Tuning a minibinder against a Gemmataceae carboxypeptidase regulatory-like domain-containing protein

The binder covers two strands of the target, the loop joining them, and a neighboring loop that presents a phenylalanine and a proline. This surface belongs to a carboxypeptidase regulatory-like domain-containing protein from Gemmataceae.

Target sequence: MRFLPIPIVSVLWVLGTGPACAADDGALKVTTQRGGPAVESVAVFRTKDGKRDEVGPALTDFAKAKPLPGTGPFEVWVKPKGGLAVKVHDKLVVPAGTAHELKLGDVLGVVEVFGDTFPRADKIVLTDTRDPGPGEKGHVAVQSARDYRTEMAVPPGTYAVWVVPANGACAQKVEDNVRVQAGRSVKVGD

Starting binder: QMKFLSYSDLKKMSVAELEAEIAKAERYIEKDKAKGNEKNVANLEFYREILLKVLKAKKAAEAAQ

Predicted starting complex, target first:
Amino acid sequence: MRFLPIPIVSVLWVLGTGPACAADDGALKVTTQRGGPAVESVAVFRTKDGKRDEVGPALTDFAKAKPLPGTGPFEVWVKPKGGLAVKVHDKLVVPAGTAHELKLGDVLGVVEVFGDTFPRADKIVLTDTRDPGPGEKGHVAVQSARDYRTEMAVPPGTYAVWVVPANGACAQKVEDNVRVQAGRSVKVGD
Amino acid sequence: QMKFLSYSDLKKMSVAELEAEIAKAERYIEKDKAKGNEKNVANLEFYREILLKVLKAKKAAEAAQ
Repeated sequence: MRFLPIPIVSVLWVLGTGPACAADDGALKVTTQRGGPAVESVAVFRTKDGKRDEVGPALTDFAKAKPLPGTGPFEVWVKPKGGLAVKVHDKLVVPAGTAHELKLGDVLGVVEVFGDTFPRADKIVLTDTRDPGPGEKGHVAVQSARDYRTEMAVPPGTYAVWVVPANGACAQKVEDNVRVQAGRSVKVGD
Repeated sequence: QMKFLSYSDLKKMSVAELEAEIAKAERYIEKDKAKGNEKNVANLEFYREILLKVLKAKKAAEAAQ
């Protein structure tokens, strides 16, 4: 009766340090869409027991993958150039040693508001359909732009469109139910 | 208080319906001016400008037929 616990444990340790024991993080690889809205950065947050922390610096060079420690769940936010950051994933899971490809065209659509129909504006704002509008208590902008004809990137969903007049009048809801699909552009106005 | 219609709703309106909506907005403007309600007047004037632009586009489309 021979017992070789130490050599077997050492052999198991070597086997346990193989690919299955590798300390490789998961990764996030961002893929831009040709002709899509310009994106400044992608940020990742980790939520555990209600506590939310940012996972490393926001990714700005999309040729590089962003390492993700642990498997998540992760919140993923995309910041368009000149716009507001929007949440595209609430609870993303990325197994260790794997890469998740975030195709921006799969998680964002675009609204573009044309000023030939609407008077001069200080800004254009997209909100949830139940939002009370800019300047009102409880208002939350989903996306905004300073000018008409700006590609306003948002997650797929249904939005209200508000124009904040340059003359100081109250924000006016010019569309109440704009459906936005990923990879698609919706034009409001002419 | 006058209810403002969305751009999608205005596009569906006939020339006659748009002219009626403009007349309604103008009546509310006069009423709110008389009350000194400058905020409501400004809101109504912005809406009336949209109505006028939609009406102009619709009349141009009908003339082209």

All structures and outcomes here come from computational prediction, so real binding may differ. The binder has 65 residues, and every residue numbered above 100 is the target's. Initially, binder F4, Y7 and S8 lie along the target strand from Q172 to E175, while helix 3 stretches from C170 across P165 to the loop carrying T117, F118 and P119. Each mutant is built on and compared with the reference, meaning the best design so far.

S8E greatly reduces predicted binding. S8, in helix 1, hydrogen bonds to E175 through both backbone and side chain, whereas the mutant cannot be placed reliably on the target. Repulsion between two neighboring glutamates is a likely cause.

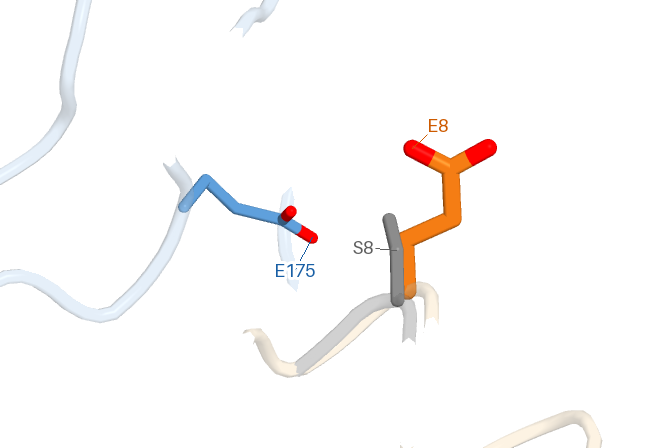
S8E beside target E175, with the old side chain gray, the new one orange and target residues blue. In every panel, a dashed line is a polar contact in that particular model; the text counts only contacts that most of the models share.

K39L, F46V and K53E together give a far poorer predicted binder. In the reference, these helix 3 residues span the site: K39 rests on C170, F46 on P119, V163, P165 and Q172, and K53 on T117. No dependable complex emerges, and the blame cannot be assigned to one mutation.

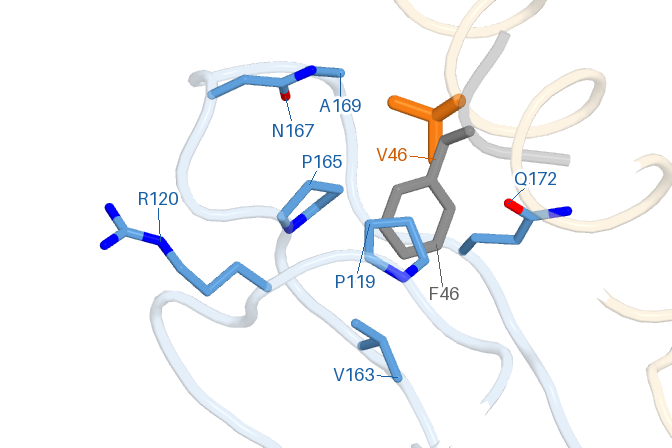
F46V among target P119, V163, P165 and Q172.

With S6V, predicted affinity increases sharply. The serine, in the loop before helix 1, only grazes V174, E175 and D176, while valine packs against K173, V174 and E175. Its branched, nonpolar side chain favors an extended backbone and probably suits lying along a strand. This mutant becomes the reference.

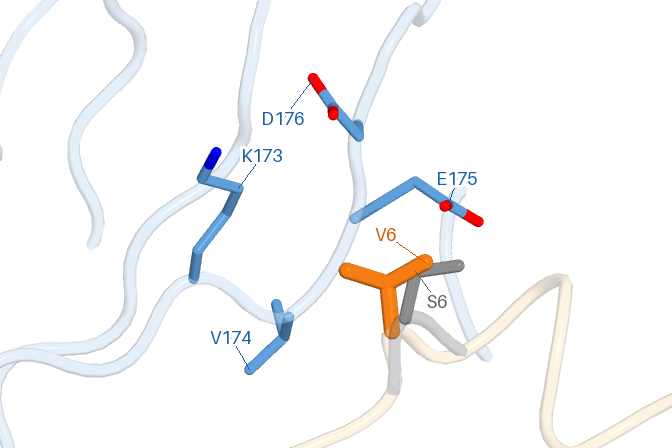
S6V along target K173 to D176.

Combining F46L, E49N and K53H strongly reduces predicted binding. The mutations replace the ring at 46, a glutamate resting on P119, and a lysine that touches T117 and hydrogen bonds to the F118 backbone. The mutant's placement is too uncertain to interpret new contacts.

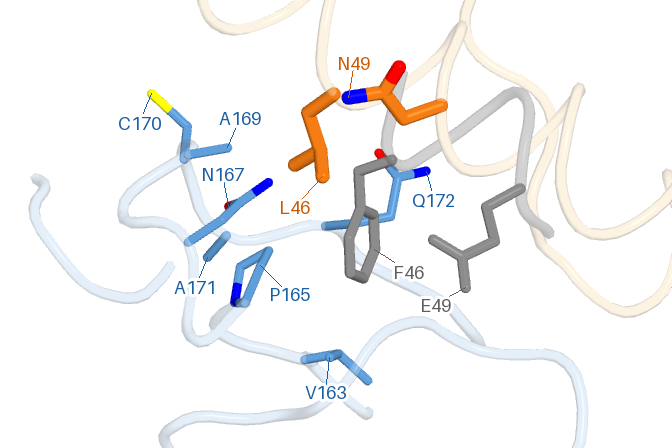
F46L and E49N with target V163, P165, A169 and Q172.

F4E causes a large decrease in predicted affinity. F4, in the binder's N-terminal loop, lies against Q172, which glutamate hardly reaches. The flat ring presumably covers the glutamine as a charged side chain cannot. Elsewhere, K53 trades its hydrogen bond to F118 for packing.

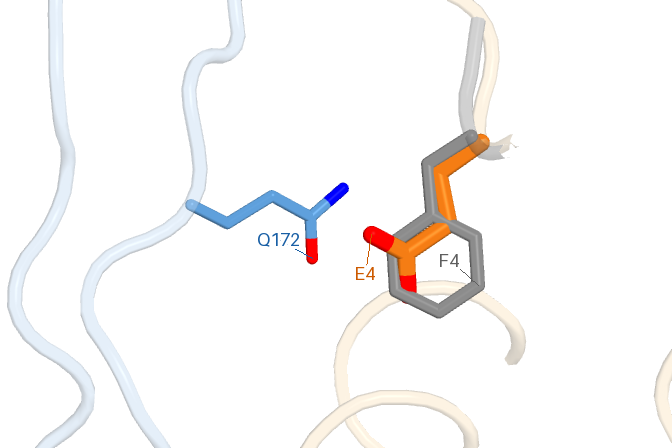
F4E next to target Q172.

The mutant carrying F4R, A42I and F46G is a much poorer predicted binder. R4 finds C170 and the A171 backbone, and I42 keeps the contact with A169, but glycine vacates the patch that F46 fills. The N-terminal segment also rearranges, exchanging backbone hydrogen bonds to V174 and E175 for ones to Q172 and K173. Losing the ring at 46 is a plausible cause, though it is not isolated here.

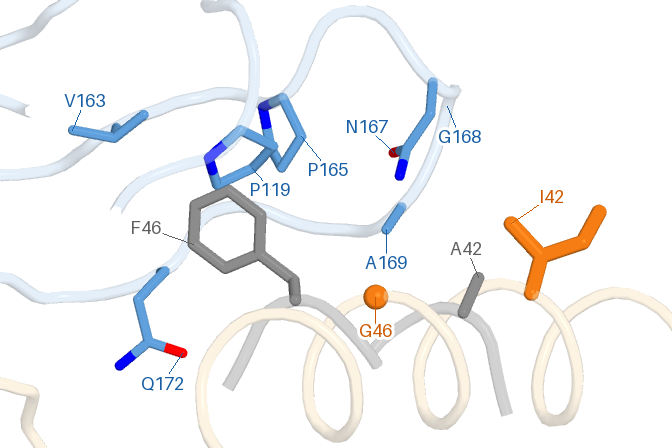
F46G and A42I near target P119, P165 and A169.

E49M leaves predicted binding essentially unchanged, so the reference keeps its glutamate. Both side chains rest on P119, suggesting that a negative charge is not essential here. K53 again swaps its F118 hydrogen bond for packing, at no evident cost.

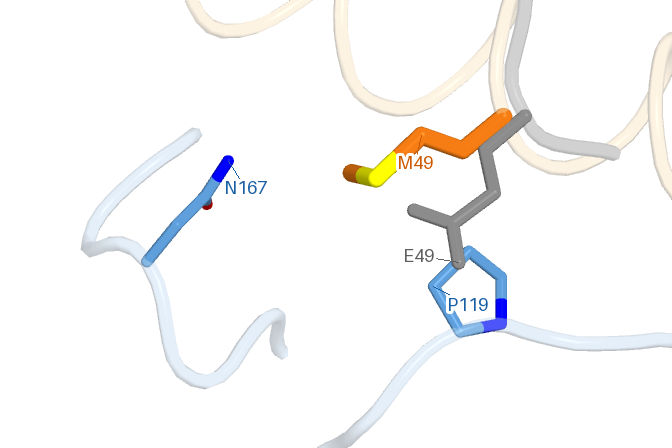
E49M beside target P119 and N167.

With E49R, predicted affinity decreases steeply. Arginine still touches P119, and K53 shifts just as it does with methionine, so the contacts do not explain the difference. An unfavorable positive charge near binder K53 or target R120 is one possibility.

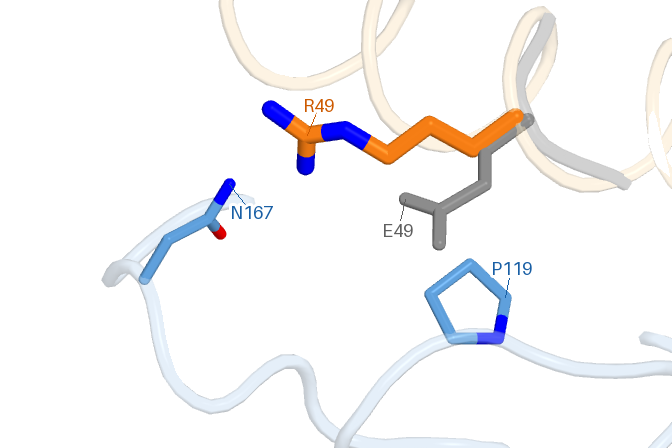
E49R beside target P119 and N167.

After Y7R, M13L and N43A, predicted binding is about the same, and none is carried forward. Like tyrosine, R7 packs against T117, F118 and G189 and pairs with the V174 backbone. It also hydrogen bonds to T117 and the D190 backbone. Position 13 has no lasting target contact either way. A43 loses asparagine's hydrogen bond to the C170 backbone and K39 leaves C170, while the A42 backbone gains a bond to N167. Gains and losses may cancel.

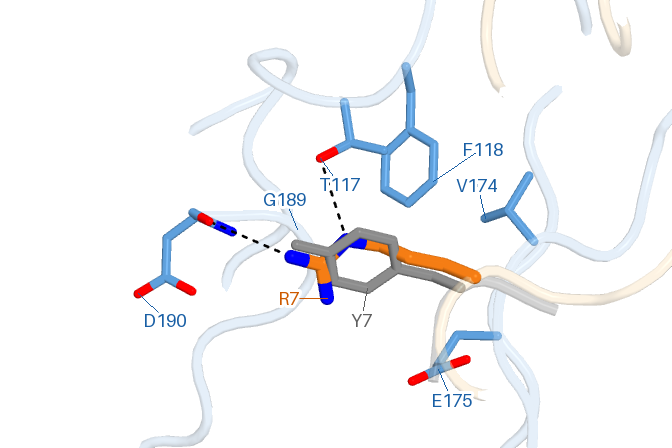
Y7R among target T117, F118, V174, G189 and D190.

E49Y makes a far poorer predicted binder. Tyrosine sits against F118 instead of P119, and the binder docks differently, perhaps because the original arrangement cannot accommodate a bulky ring here.

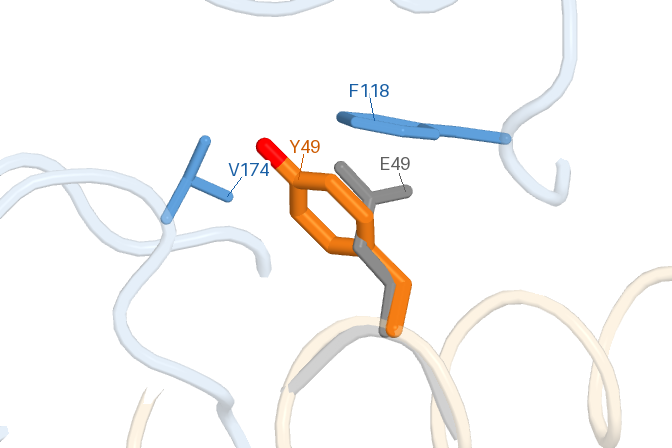
E49Y near target F118 and V174, with the old binder laid onto the new pose.

F46M on its own sharply reduces predicted binding. Methionine keeps P119 and P165 and picks up A169, but loses V163 and Q172. Meanwhile A42 comes off A169 and V6 gains D176. A thin, flexible chain probably fills this largely nonpolar patch less well than a broad ring.

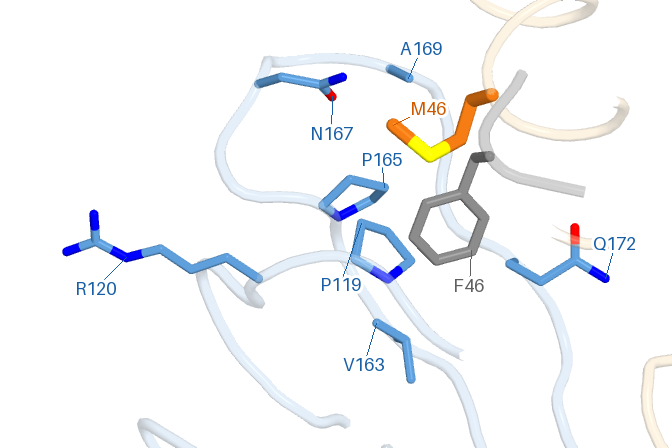
F46M among target P119, V163, P165, A169 and Q172.

I50F improves predicted binding. Isoleucine, in helix 3, contacts F118 and P119; phenylalanine keeps both and also reaches V174, while K53 gains packing against F118 and P119. The larger side chain appears to bridge the target's loop and strand. The reference now carries S6V and I50F.

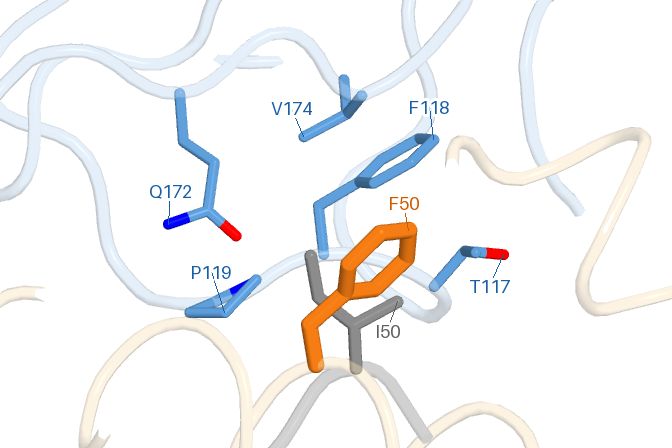
I50F among target F118, P119 and V174.

When F46M is made on this new reference, predicted affinity decreases again, though less severely. Methionine now touches the same target residues as phenylalanine, but K53 loses its packing against F118 and P119. The ring's shape and rigidity may matter beyond which residues it reaches.

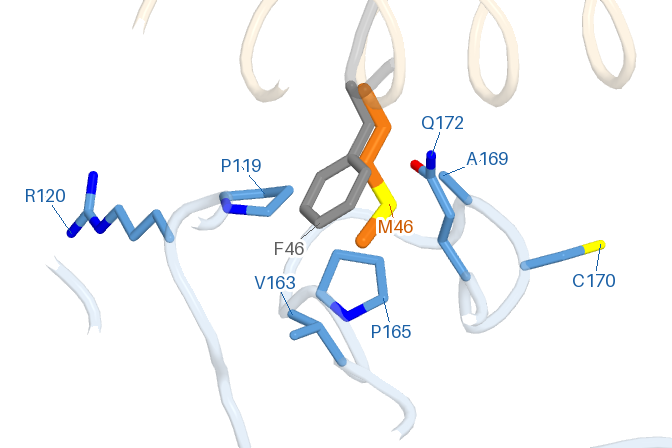
F46M with target P119, V163, P165 and Q172.

V6Y gives a poorer predicted binder. Tyrosine retains valine's contacts with K173, V174 and E175 and adds D176, so lost contacts cannot account for the result. Compact, branched valine may simply fit this stretch better than either serine or tyrosine.

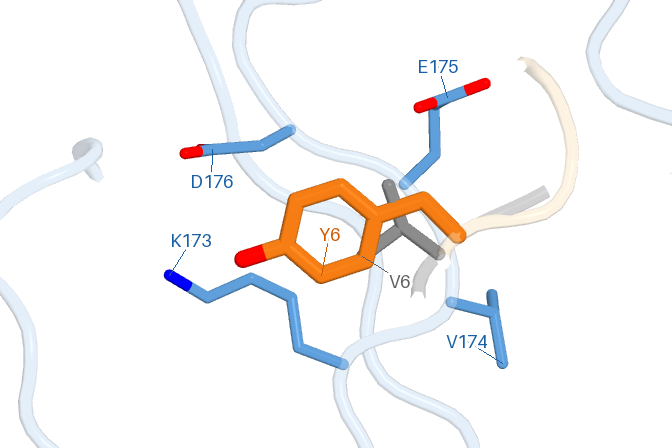
V6Y along target K173 to D176.

With Y7N, A42M and K53R, predicted affinity increases. N7 gives up tyrosine's contacts with T117, G189 and D190, but keeps F118 and the V174 backbone pairing and adds a hydrogen bond to E175. M42 reaches G168 as well as A169. R53 retains lysine's contacts and hydrogen bonds to the backbones of G115 and D116 in addition to F118, as suits a guanidinium group facing several carbonyls. No single mutation can be given the credit, and all three enter the reference.

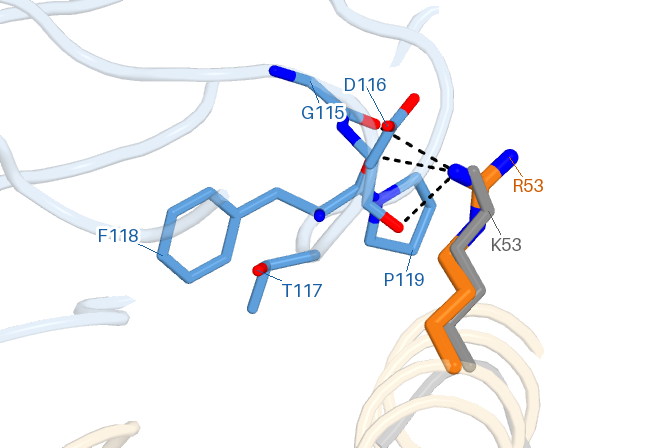
K53R against the target loop from G115 to P119.

F4E, S8H and F50W together leave predicted binding greatly reduced. H8 preserves serine's hydrogen bonds to E175 and packs against it, and W50 adds Q172 to phenylalanine's contacts. However, E4 loses touch with the target, and N7 no longer bonds to E175. F4E is a likely contributor given its effect alone, but the two larger side chains may also play a part.

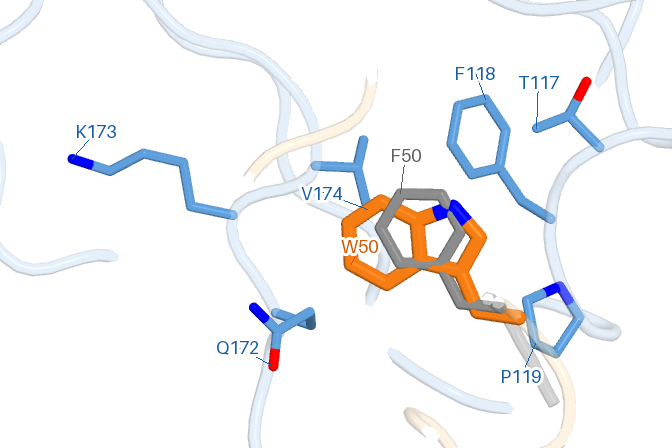
F50W among target T117, F118, P119, Q172 and V174.

The E49N mutant is a much poorer predicted binder. Glutamate rests on P119, whereas with asparagine no trustworthy placement is found. Since methionine is tolerated, the shorter side chain may lack the reach to cover the proline, although the arginine and tyrosine results show that length alone is not enough.

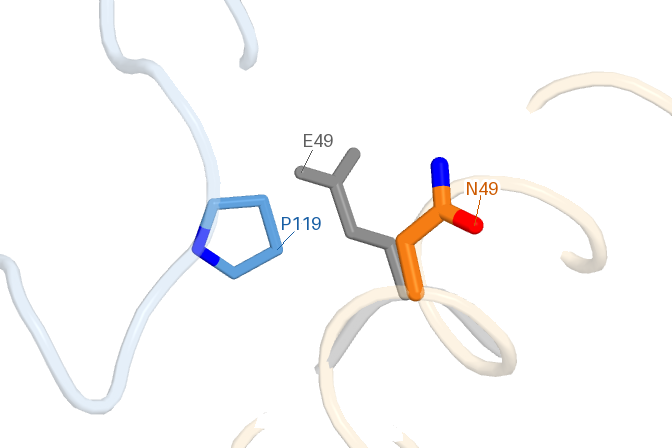
E49N beside target P119, with the mutant laid onto the earlier design's pose.

The best design overall carries S6V, Y7N, A42M, I50F and K53R. It is a far better predicted binder than the starting design, and its interface is modelled with confidence.

Final binder: QMKFLVNSDLKKMSVAELEAEIAKAERYIEKDKAKGNEKNVMNLEFYREFLLRVLKAKKAAEAAQ

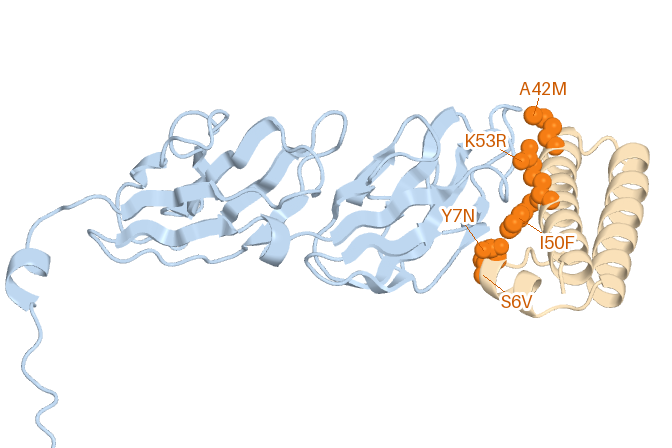
The final complex, with the target pale blue, the binder pale orange and side chains that differ from the start as orange spheres.

For this target, the predictions favor two phenylalanines on helix 3: F46 over P119, V163, P165 and Q172, and F50 between the F118 loop and V174. Beside them, position 49 does best with a slender chain of medium length, either glutamate or methionine. Along the target's strand, the favored arrangement is a ring at 4 against Q172, a compact valine at 6, backbone pairing between position 7 and V174, and serine at 8 bonded to E175. The side chain at 7 seems fairly adaptable. Asparagine there, methionine at 42 over G168 and A169, and arginine at 53 facing the loop backbone are supported as a group.

The predictions argue against glutamate at 4 or 8, serine or tyrosine at 6, a smaller side chain in place of the ring at 46, and arginine, tyrosine or asparagine at 49.